Interviewer: What is the target?

Designer: A Streptomyces protein containing an RlpA-like double-psi beta-barrel domain. Nothing here has been assayed: the structures and all effects on binding are a model's predictions.

Interviewer: The target sequence is: MSRTSLASRVSRASRIPTAVLAGASTALALGTLGASVTSASAAPDTTARIQVAGQATWFNTGLGACGWYNNNSELVVAISPALYGTYPNPNNSPACGRRMAVSGPWGSVTVTVVDRCAGCATNDIDLSPTAFSRIGDLNAGRINVNWNWV

The starting design, a 78-residue minibinder, is: QSAAQAARNRAVYDSLERIMEFYEGMSADQIKAQISGQELGRFVSYVEELLDNDPEIFVRLYQKHREEFDALIEVADQ

This is the structural model for those sequences.
């Protein structure tokens, strides 16, 4: 196995010595934790289906922010930090275990929240490959969806 | 590169920028306590994808968010 570290690849591309990249980051921790987004609405909204428009991508599963291990064949989803919320222990999000009905070009699938997608815009979601393939072409990579809490 | 590839590179750039904003101000230890294995793997995959497909826009993003990238790269290389 002769793979270089990520630090080495970034250093070469950026022309910054690897030792600088590998140095401890002692940056001032002025981080603003994201505003808590508490959805007081009881999910599910069973009669007047409020559909949320967004985009779906897919990802390889593993150990998620909810603290569970999931594999690619499970029907699972990662949601944005705005919907997931911010907790000292991310396992404690009330979003963990909630379900979503997701509609795409090829049909619909119900998925379980297991993870946070830090790269997702508020209403965008990241699906397991199996869940994504139920509603769209994996090769598209990103598809338009409508979804609702169940 | 094609229009489709350019659109993909821009989408990956945007995703990385959101990741940088989410982890702004966190140390590597704080990130390690928050980040899932799947999130970390996605970050690595996005960095590698931009390095392969458009290293120039990656370097621009890296320079904008150097502290966040360095912290996440430290976690990824552990």
């Amino acid at each position: 196995m002769s793979r270089t570290s990520l630090a080495s690849r970034v250093s070469r591309a950026s022309r910054i010595p690897t030792a600088v990249l590998a140095g401890a980051s002692t940056a001032l921790a002025l981080g603003t934790l994201g505003a808590s987004v508490t959805s007081a609405s009881a999910a599910p909204d069973t009669t007047a289906r409020i559909q949320v428009a967004g985009q779906a991508t897919w990802f390889n599963t593993g150990l998620g922010a909810c603290g569970w291990y999931n594999n690619n064949s499970e029907l699972v989803v990662a949601i944005s930090p705005a919907l997931y919320g911010t907790y000292p222990n991310p396992n404690n999000s009330p979003a963990c275990g909630r379900r979503m009905a997701v509609s795409g070009p090829w049909g619909s699938v119900t998925v379980t929240v297991v993870d946070r997608c830090a790269g997702c815009a508020t209403n965008d979601i990241d699906l397991s490959p199996t869940a994504f393939s139920r509603i769209g072409d994996l090769n598209a990579g990103r598809i338009n969806v409508n979804w609702n809490w169940v | 590169q094609s229009a489709a590839q350019a659109a993909r590179n821009r989408a990956v750039y945007d995703s990385l920028e959101r990741i940088m904003e989410f982890y702004e101000g966190m140390s590597a230890d704080q990130i390690k306590a928050q980040i899932s294995g799947q999130e970390l793997g996605r970050f690595v995959s996005y960095v590698e994808e931009l390095l392969d497909n458009d290293p120039e826009i990656f370097v621009r993003l890296y320079q904008k968010h150097r502290e966040e990238f360095d912290a996440l790269i430290e976690v990824a290389d552990q």

Where does it sit?

Designer: Across the target's loops at Phe59 to Ala65 and Asp115 to Ala121, reaching Asp126 on a strand. It also lies against a helix near the target's N-terminus, around Leu6 and Val10. Each candidate is made from, and compared with, the best design so far, which we call the baseline.

Interviewer: Is Glu67Met in the binder bad news for binding?

Designer: No, it's predicted to be good news. Glu67, in helix 5, has no steady contact with the target, and methionine only grazes the target's Thr26. Trading a charge for a flexible nonpolar chain may suit this edge, but so faint a contact explains little. Met67 joins the baseline.

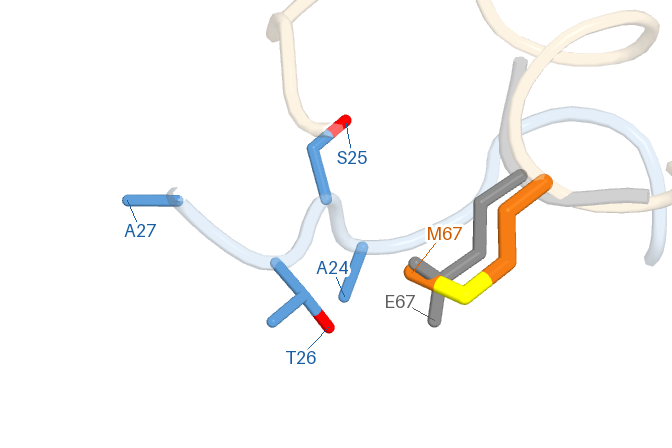
Glu67Met near the target's Ser25 and Thr26, with the old side chain gray, the new one orange and target residues blue. Here and below, any dashes link polar atoms that lie close in one sampled model; some don't hold up in repeat predictions, and the text doesn't count them.

Interviewer: Would the Arg42Val candidate bind less well than that baseline?

Designer: Yes, far less well in the model. Arg42, in helix 3, rests against the target's Phe59 and forms a salt bridge with its Asp126. Valine keeps the Phe59 contact but is short and uncharged, so the bridge goes. The binder's Gln34 also loses a hydrogen bond to the target's Arg116.

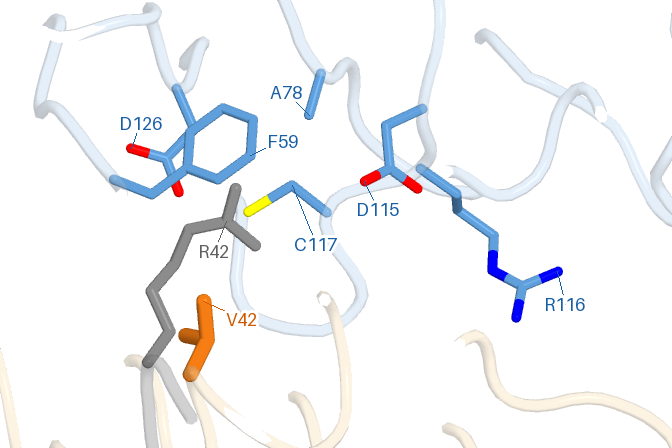
Arg42Val with the target's Phe59, Asp115 and Asp126.

Interviewer: Characterise the effect of Gly37Arg.

Designer: Strongly unfavourable for predicted binding. Gly37 sits early in helix 3, beside the target's Leu63. Arginine only brushes the target's Gly62, Leu63 and Tyr69, while the binder's Arg42 comes away from Phe59. I infer that a bulky side chain disturbs the close approach glycine allows.

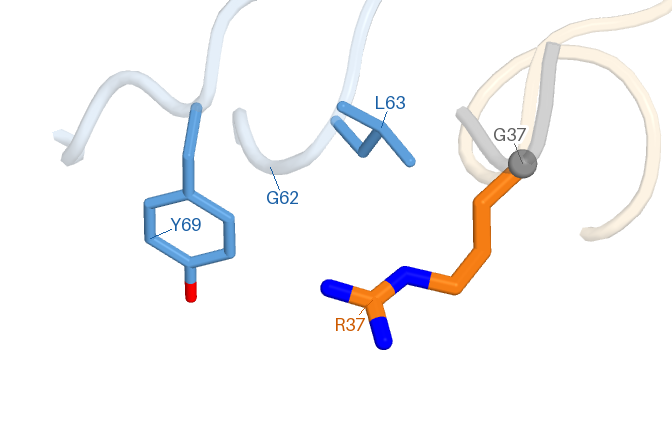
Gly37Arg with the target's Gly62, Leu63 and Tyr69.

Interviewer: Tell me whether Arg18Met leaves binding better or worse.

Designer: Much worse, the model predicts. Arg18, in helix 1, lies along the target's Gly119, Cys120 and Ala121. With methionine, the binder cannot be placed reliably, so there are no new contacts to read. Arginine's reach or charged tip may matter, even without a salt bridge.

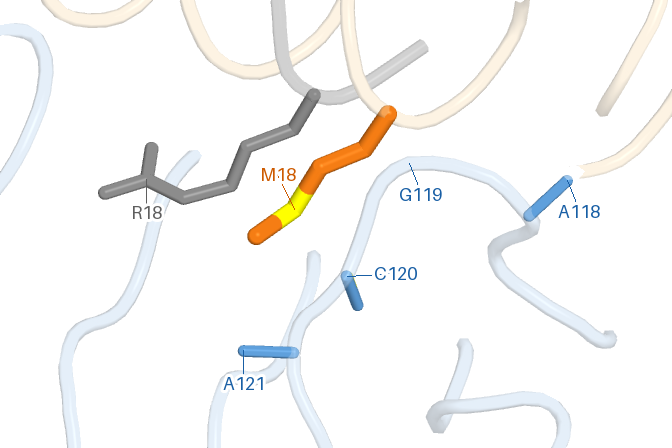
Arg18Met with the target's Gly119, Cys120 and Ala121.

Interviewer: How would you tag Glu48Gln: better, worse or tie?

Designer: Worse, as computed. At this helix 3 position, both residues make only glancing contact with the target's Leu6 and Arg9. Glutamine keeps the shape but drops the negative charge, so it may forfeit some attraction to Arg9. The contacts themselves show no difference.

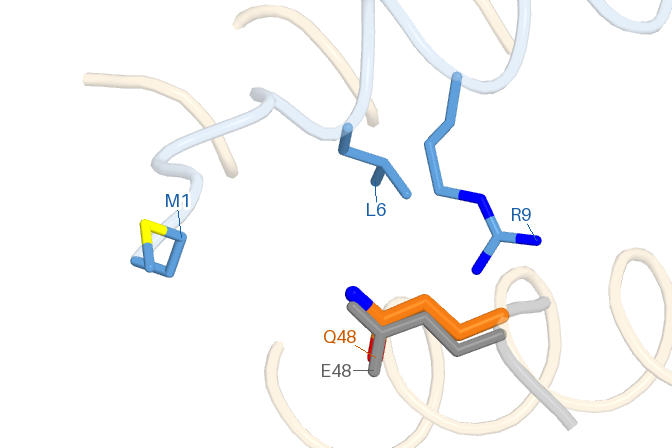
Glu48Gln with the target's Leu6 and Arg9.

Interviewer: Does Glu39Asp + Ile73Ser gain affinity?

Designer: No, predicted affinity falls sharply. Glu39, in helix 3, forms a salt bridge with the target's Arg116, despite the like charge of Asp115 nearby. Ile73, in helix 5, nestles against the target's Leu6, Ala7 and Val10. Aspartate shortens the acid's reach and serine removes nonpolar bulk. The binding arrangement becomes uncertain, and either change could be responsible.

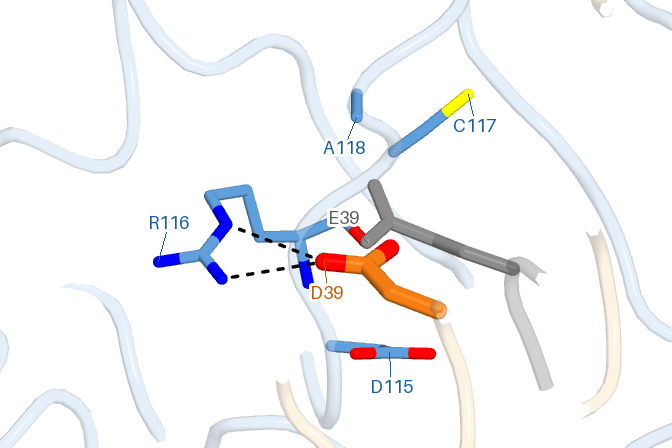
Glu39Asp with the target's Asp115 and Arg116.

Interviewer: Is Phe43His bad news?

Designer: Yes, very bad news for modelled binding. Phe43, in helix 3, hardly meets the target's Leu6, yet with histidine the model finds no convincing placement. That contact seems too light to explain it. Perhaps the nonpolar ring supports the binder's own fold.

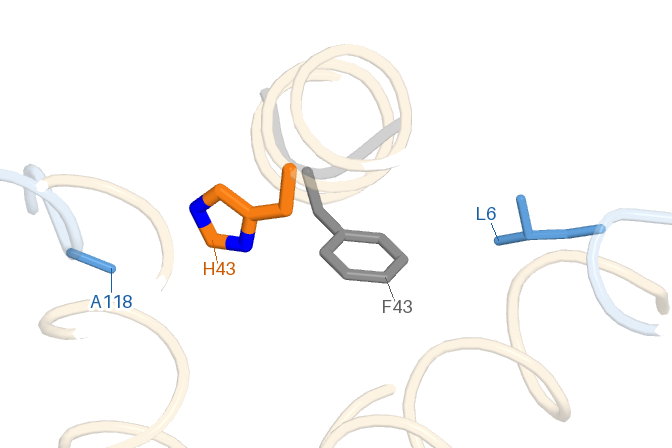
Phe43His with the target's Leu6 and Ala118.

Interviewer: Would Phe22His bind less well than the baseline?

Designer: Yes, it's expected to bind far less well. Phe22, in helix 1, fits against the target's Pro81, Arg116 and Ala118. The histidine candidate has no dependable bound position. A smaller, more polar ring probably covers the proline and alanine surfaces poorly.

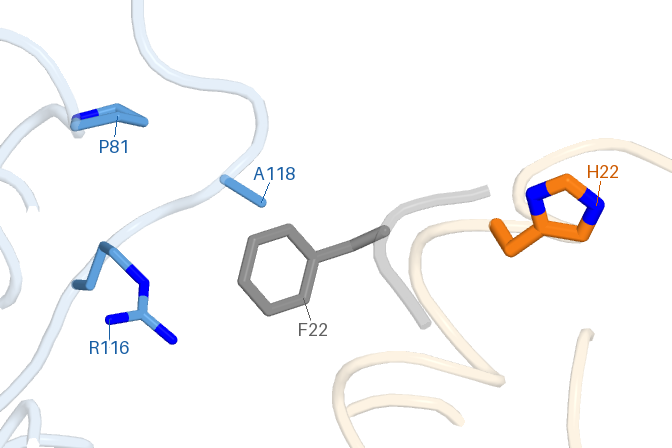
Phe22His with the target's Pro81, Arg116 and Ala118.

Interviewer: What is the effect of Arg42Ile?

Designer: Very unfavourable: predicted binding suffers badly. Like valine, isoleucine still touches the target's Phe59 but cannot pair with Asp126. Extra nonpolar bulk appears to be no substitute for a positive charge.

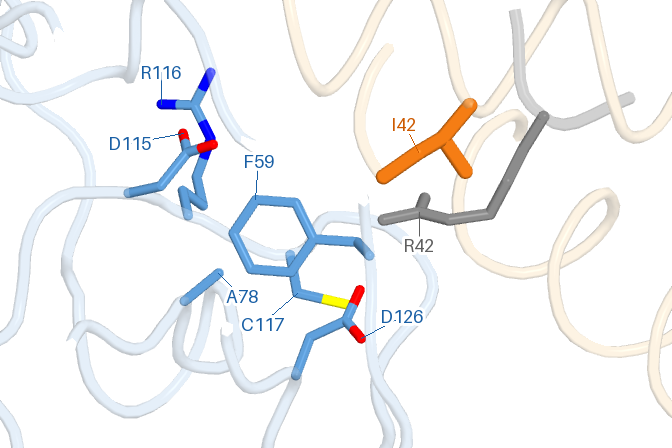
Arg42Ile with the target's Phe59, Asp115 and Asp126.

Interviewer: Does Ser36Thr leave binding better or worse?

Designer: Far worse, by prediction. Ser36, in the loop before helix 3, tucks against the target's Gly64 and hydrogen-bonds to its Asp115. Threonine keeps a hydroxyl, but the model can no longer settle on how the binder sits. The added methyl may crowd the turn or misdirect that hydroxyl.

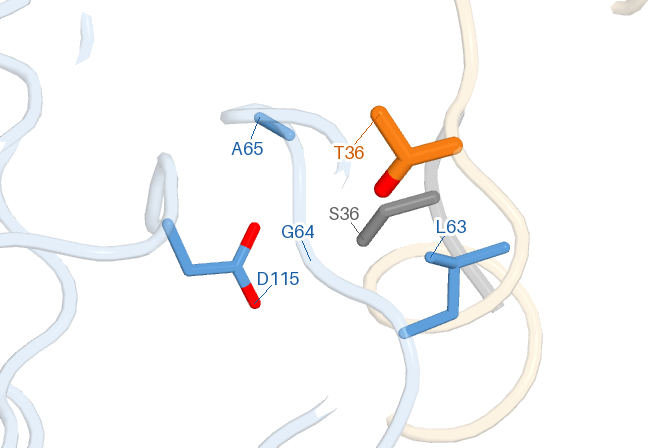
Ser36Thr with the target's Gly64 and Asp115.

Interviewer: Better, worse or tie for Val47Ala?

Designer: Better, in the prediction. Both residues at this helix 3 position contact the target's Leu6. Elsewhere, the binder's Arg42 gains a hydrogen bond to the backbone of the target's Arg116. The binder's Val59 loses contact with the target's Ser14, and its Asp77 loses a hydrogen bond to the Ala7 backbone. The smaller side chain may let the surfaces settle differently. Ala47 joins Met67 in the baseline.

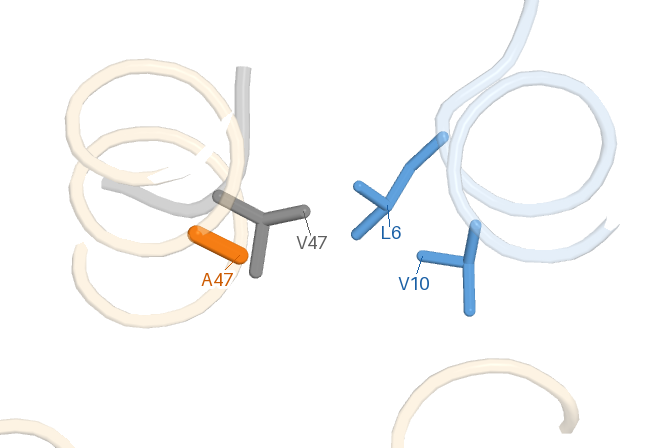
Val47Ala with the target's Leu6 and Val10.

Interviewer: Is Ser15Arg a gain-of-affinity change?

Designer: No, it greatly reduces computed affinity. Ser15, in helix 1, sits against the target's Gly119. Arginine keeps that contact, reaches Cys120 and hydrogen-bonds to Thr57. The binder's Gln38 gains contact with the target's Phe59 and Gly62, while its Ser45 leaves Phe59. Those gains don't explain the drop, though fitting in a long, charged side chain may cost more than it returns.

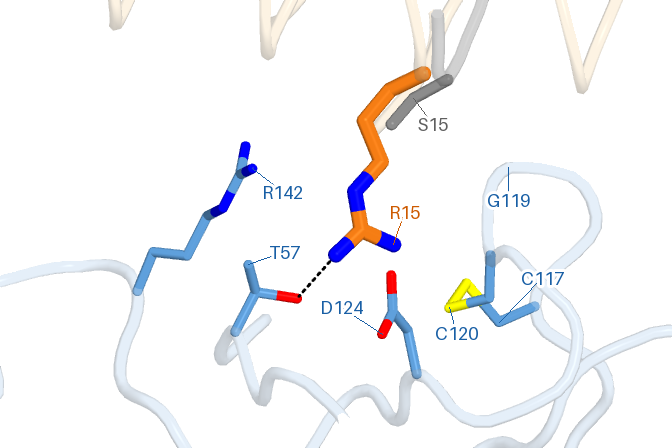
Ser15Arg with the target's Thr57, Gly119 and Cys120.

Interviewer: Does Arg8Phe spell bad news?

Designer: Yes, predicted binding is worse. Arg8, in helix 1, has no lasting target contact. Phenylalanine finds the target's Leu30, and the binder shifts position. The new nonpolar contact may draw it away from a better fit.

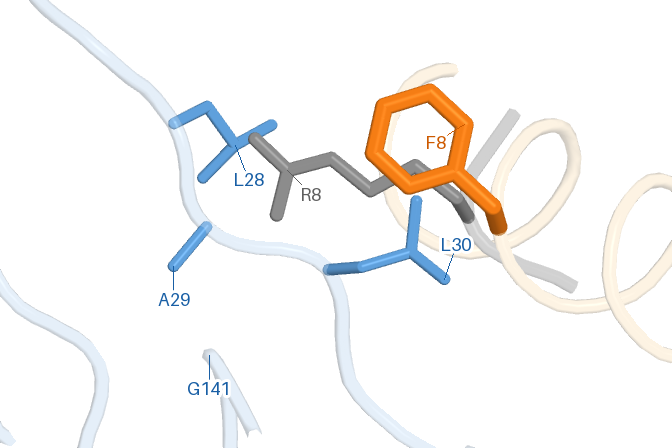
Arg8Phe with the target's Leu28, Ala29 and Leu30.

Interviewer: Would Arg42Lys bind less well?

Designer: Yes, the model says so, though the loss is smaller than those with valine or isoleucine. Lysine keeps the target's Phe59 contact and Asp126 salt bridge. It lacks the baseline arginine's bridge to Asp115, contact with Cys117 and hydrogen bond to the Arg116 backbone. The binder's Gln38 gains contact with the target's Gly62, and its Ser45 leaves Phe59. Charge seems to do part of the job, and arginine's broad hydrogen-bonding tip the rest.

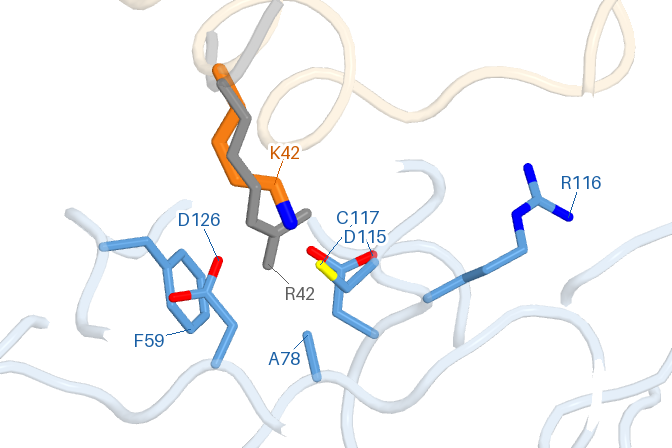
Arg42Lys with the target's Phe59, Asp115, Arg116 and Asp126.

Interviewer: Characterise Tyr13Phe + Gln38Thr.

Designer: Highly unfavourable for expected binding. Tyr13, in helix 1, has no regular target contact. Gln38, in helix 3, lies against the target's Thr61 and hydrogen-bonds to Asp115 and the backbone of Gly62 and Leu63. The candidate has no trustworthy placement. Threonine may be too short for that network, but I can't separate its effect from losing the tyrosine hydroxyl.

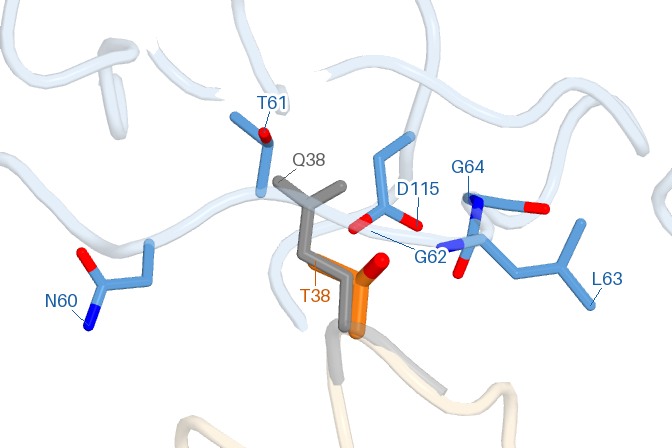
Gln38Thr, laid onto the earlier design's pose, with the target's Thr61, Gly62, Leu63 and Asp115.

Interviewer: Tell me whether Gln38Arg + Val59Thr binds better or worse than the baseline.

Designer: Better, as predicted. Arg38 keeps the Thr61 contact and the backbone bond to Leu63, gives up the Gly62 bond, and forms salt bridges with the target's Asp115 and Asp126. In helix 4, threonine only skims the target's Ala13, where valine sat against it.

The binder's Arg42 trades its links to Asp115 and the Arg116 backbone for hydrogen bonds to the target's Thr57 and Trp58 backbone. The binder's Tyr23 loses a hydrogen bond to Arg116. Added positive charge plausibly suits the aspartates, but neither change appears alone, so the credit belongs to the pair. Both enter the baseline.

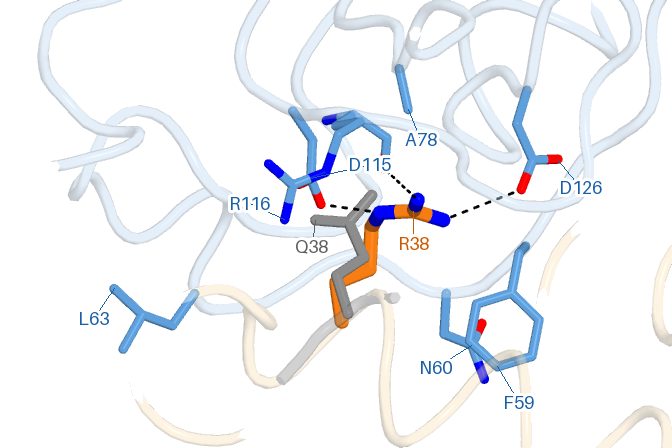
Gln38Arg with the target's Leu63, Asp115 and Asp126.

Interviewer: Which tag does Ser36His get: better, worse or tie?

Designer: Worse, by a wide predicted margin. Serine touches the target's Gly64 and Ala65 and hydrogen-bonds to Asp115, whereas histidine holds no stable contact. The binder moves: its Ala4 meets the target's Asn139 and its Arg8 meets Trp58, while its Ser15 and Ile19 leave Gly119 and its Arg18 leaves Ala121. As with threonine, the spot seems too tight for a larger residue.

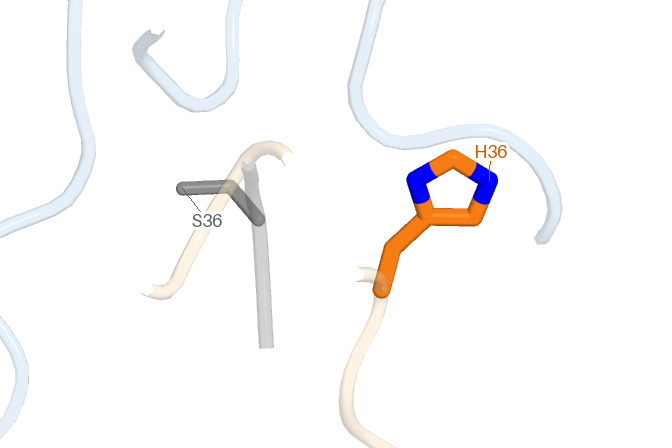
Ser36His, with the old binder laid onto the new pose and no target residue close enough to be drawn.

Interviewer: Which design is best overall?

Designer: The one carrying Gln38Arg + Val47Ala + Val59Thr + Glu67Met. It is predicted to bind far better than the start, with a confidently modelled interface.

Its sequence is: QSAAQAARNRAVYDSLERIMEFYEGMSADQIKAQISGRELGRFVSYAEELLDNDPEIFTRLYQKHRMEFDALIEVADQ

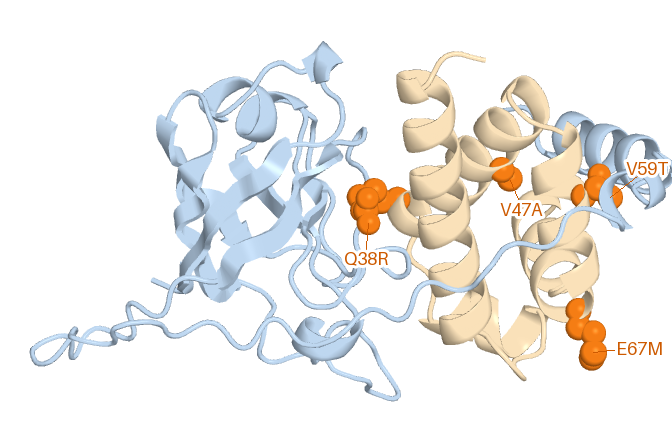
The final complex, with the target pale blue, the binder pale orange and side chains that differ from the start as orange spheres.

Interviewer: So what does this target want from a binder?

Designer: The predictions favour positive charge facing the target's Asp115 and Asp126. That means arginine at binder position 42, where lysine falls short and valine and isoleucine fare far worse, and probably at 38 too. Beside these, they favour a small Ser36 and Gly37 against the target's loop around Leu63. The binder's Gln34 and Glu39 engage the target's Arg116, though neither is changed alone.

In the binder's helix 1, they favour the nonpolar ring of Phe22, with Arg18 and a small Ser15 along the target's loop around Gly119. The target's N-terminal helix is met by the nonpolar Phe43, Ala47, Leu51, Phe58 and Ile73, with alanine preferred over valine at 47. The acidic Glu48 and Asp52 lie alongside, reaching the target's Ser2 and Arg9 respectively.

The predictions argue against bulk at binder positions 15, 36 and 37, histidine in place of Phe22 or Phe43, and removing the charge at 18, 42 or 48. They also caution against valuing a new contact for its own sake, since Arg15 and Phe8 both add contacts while modelled binding declines.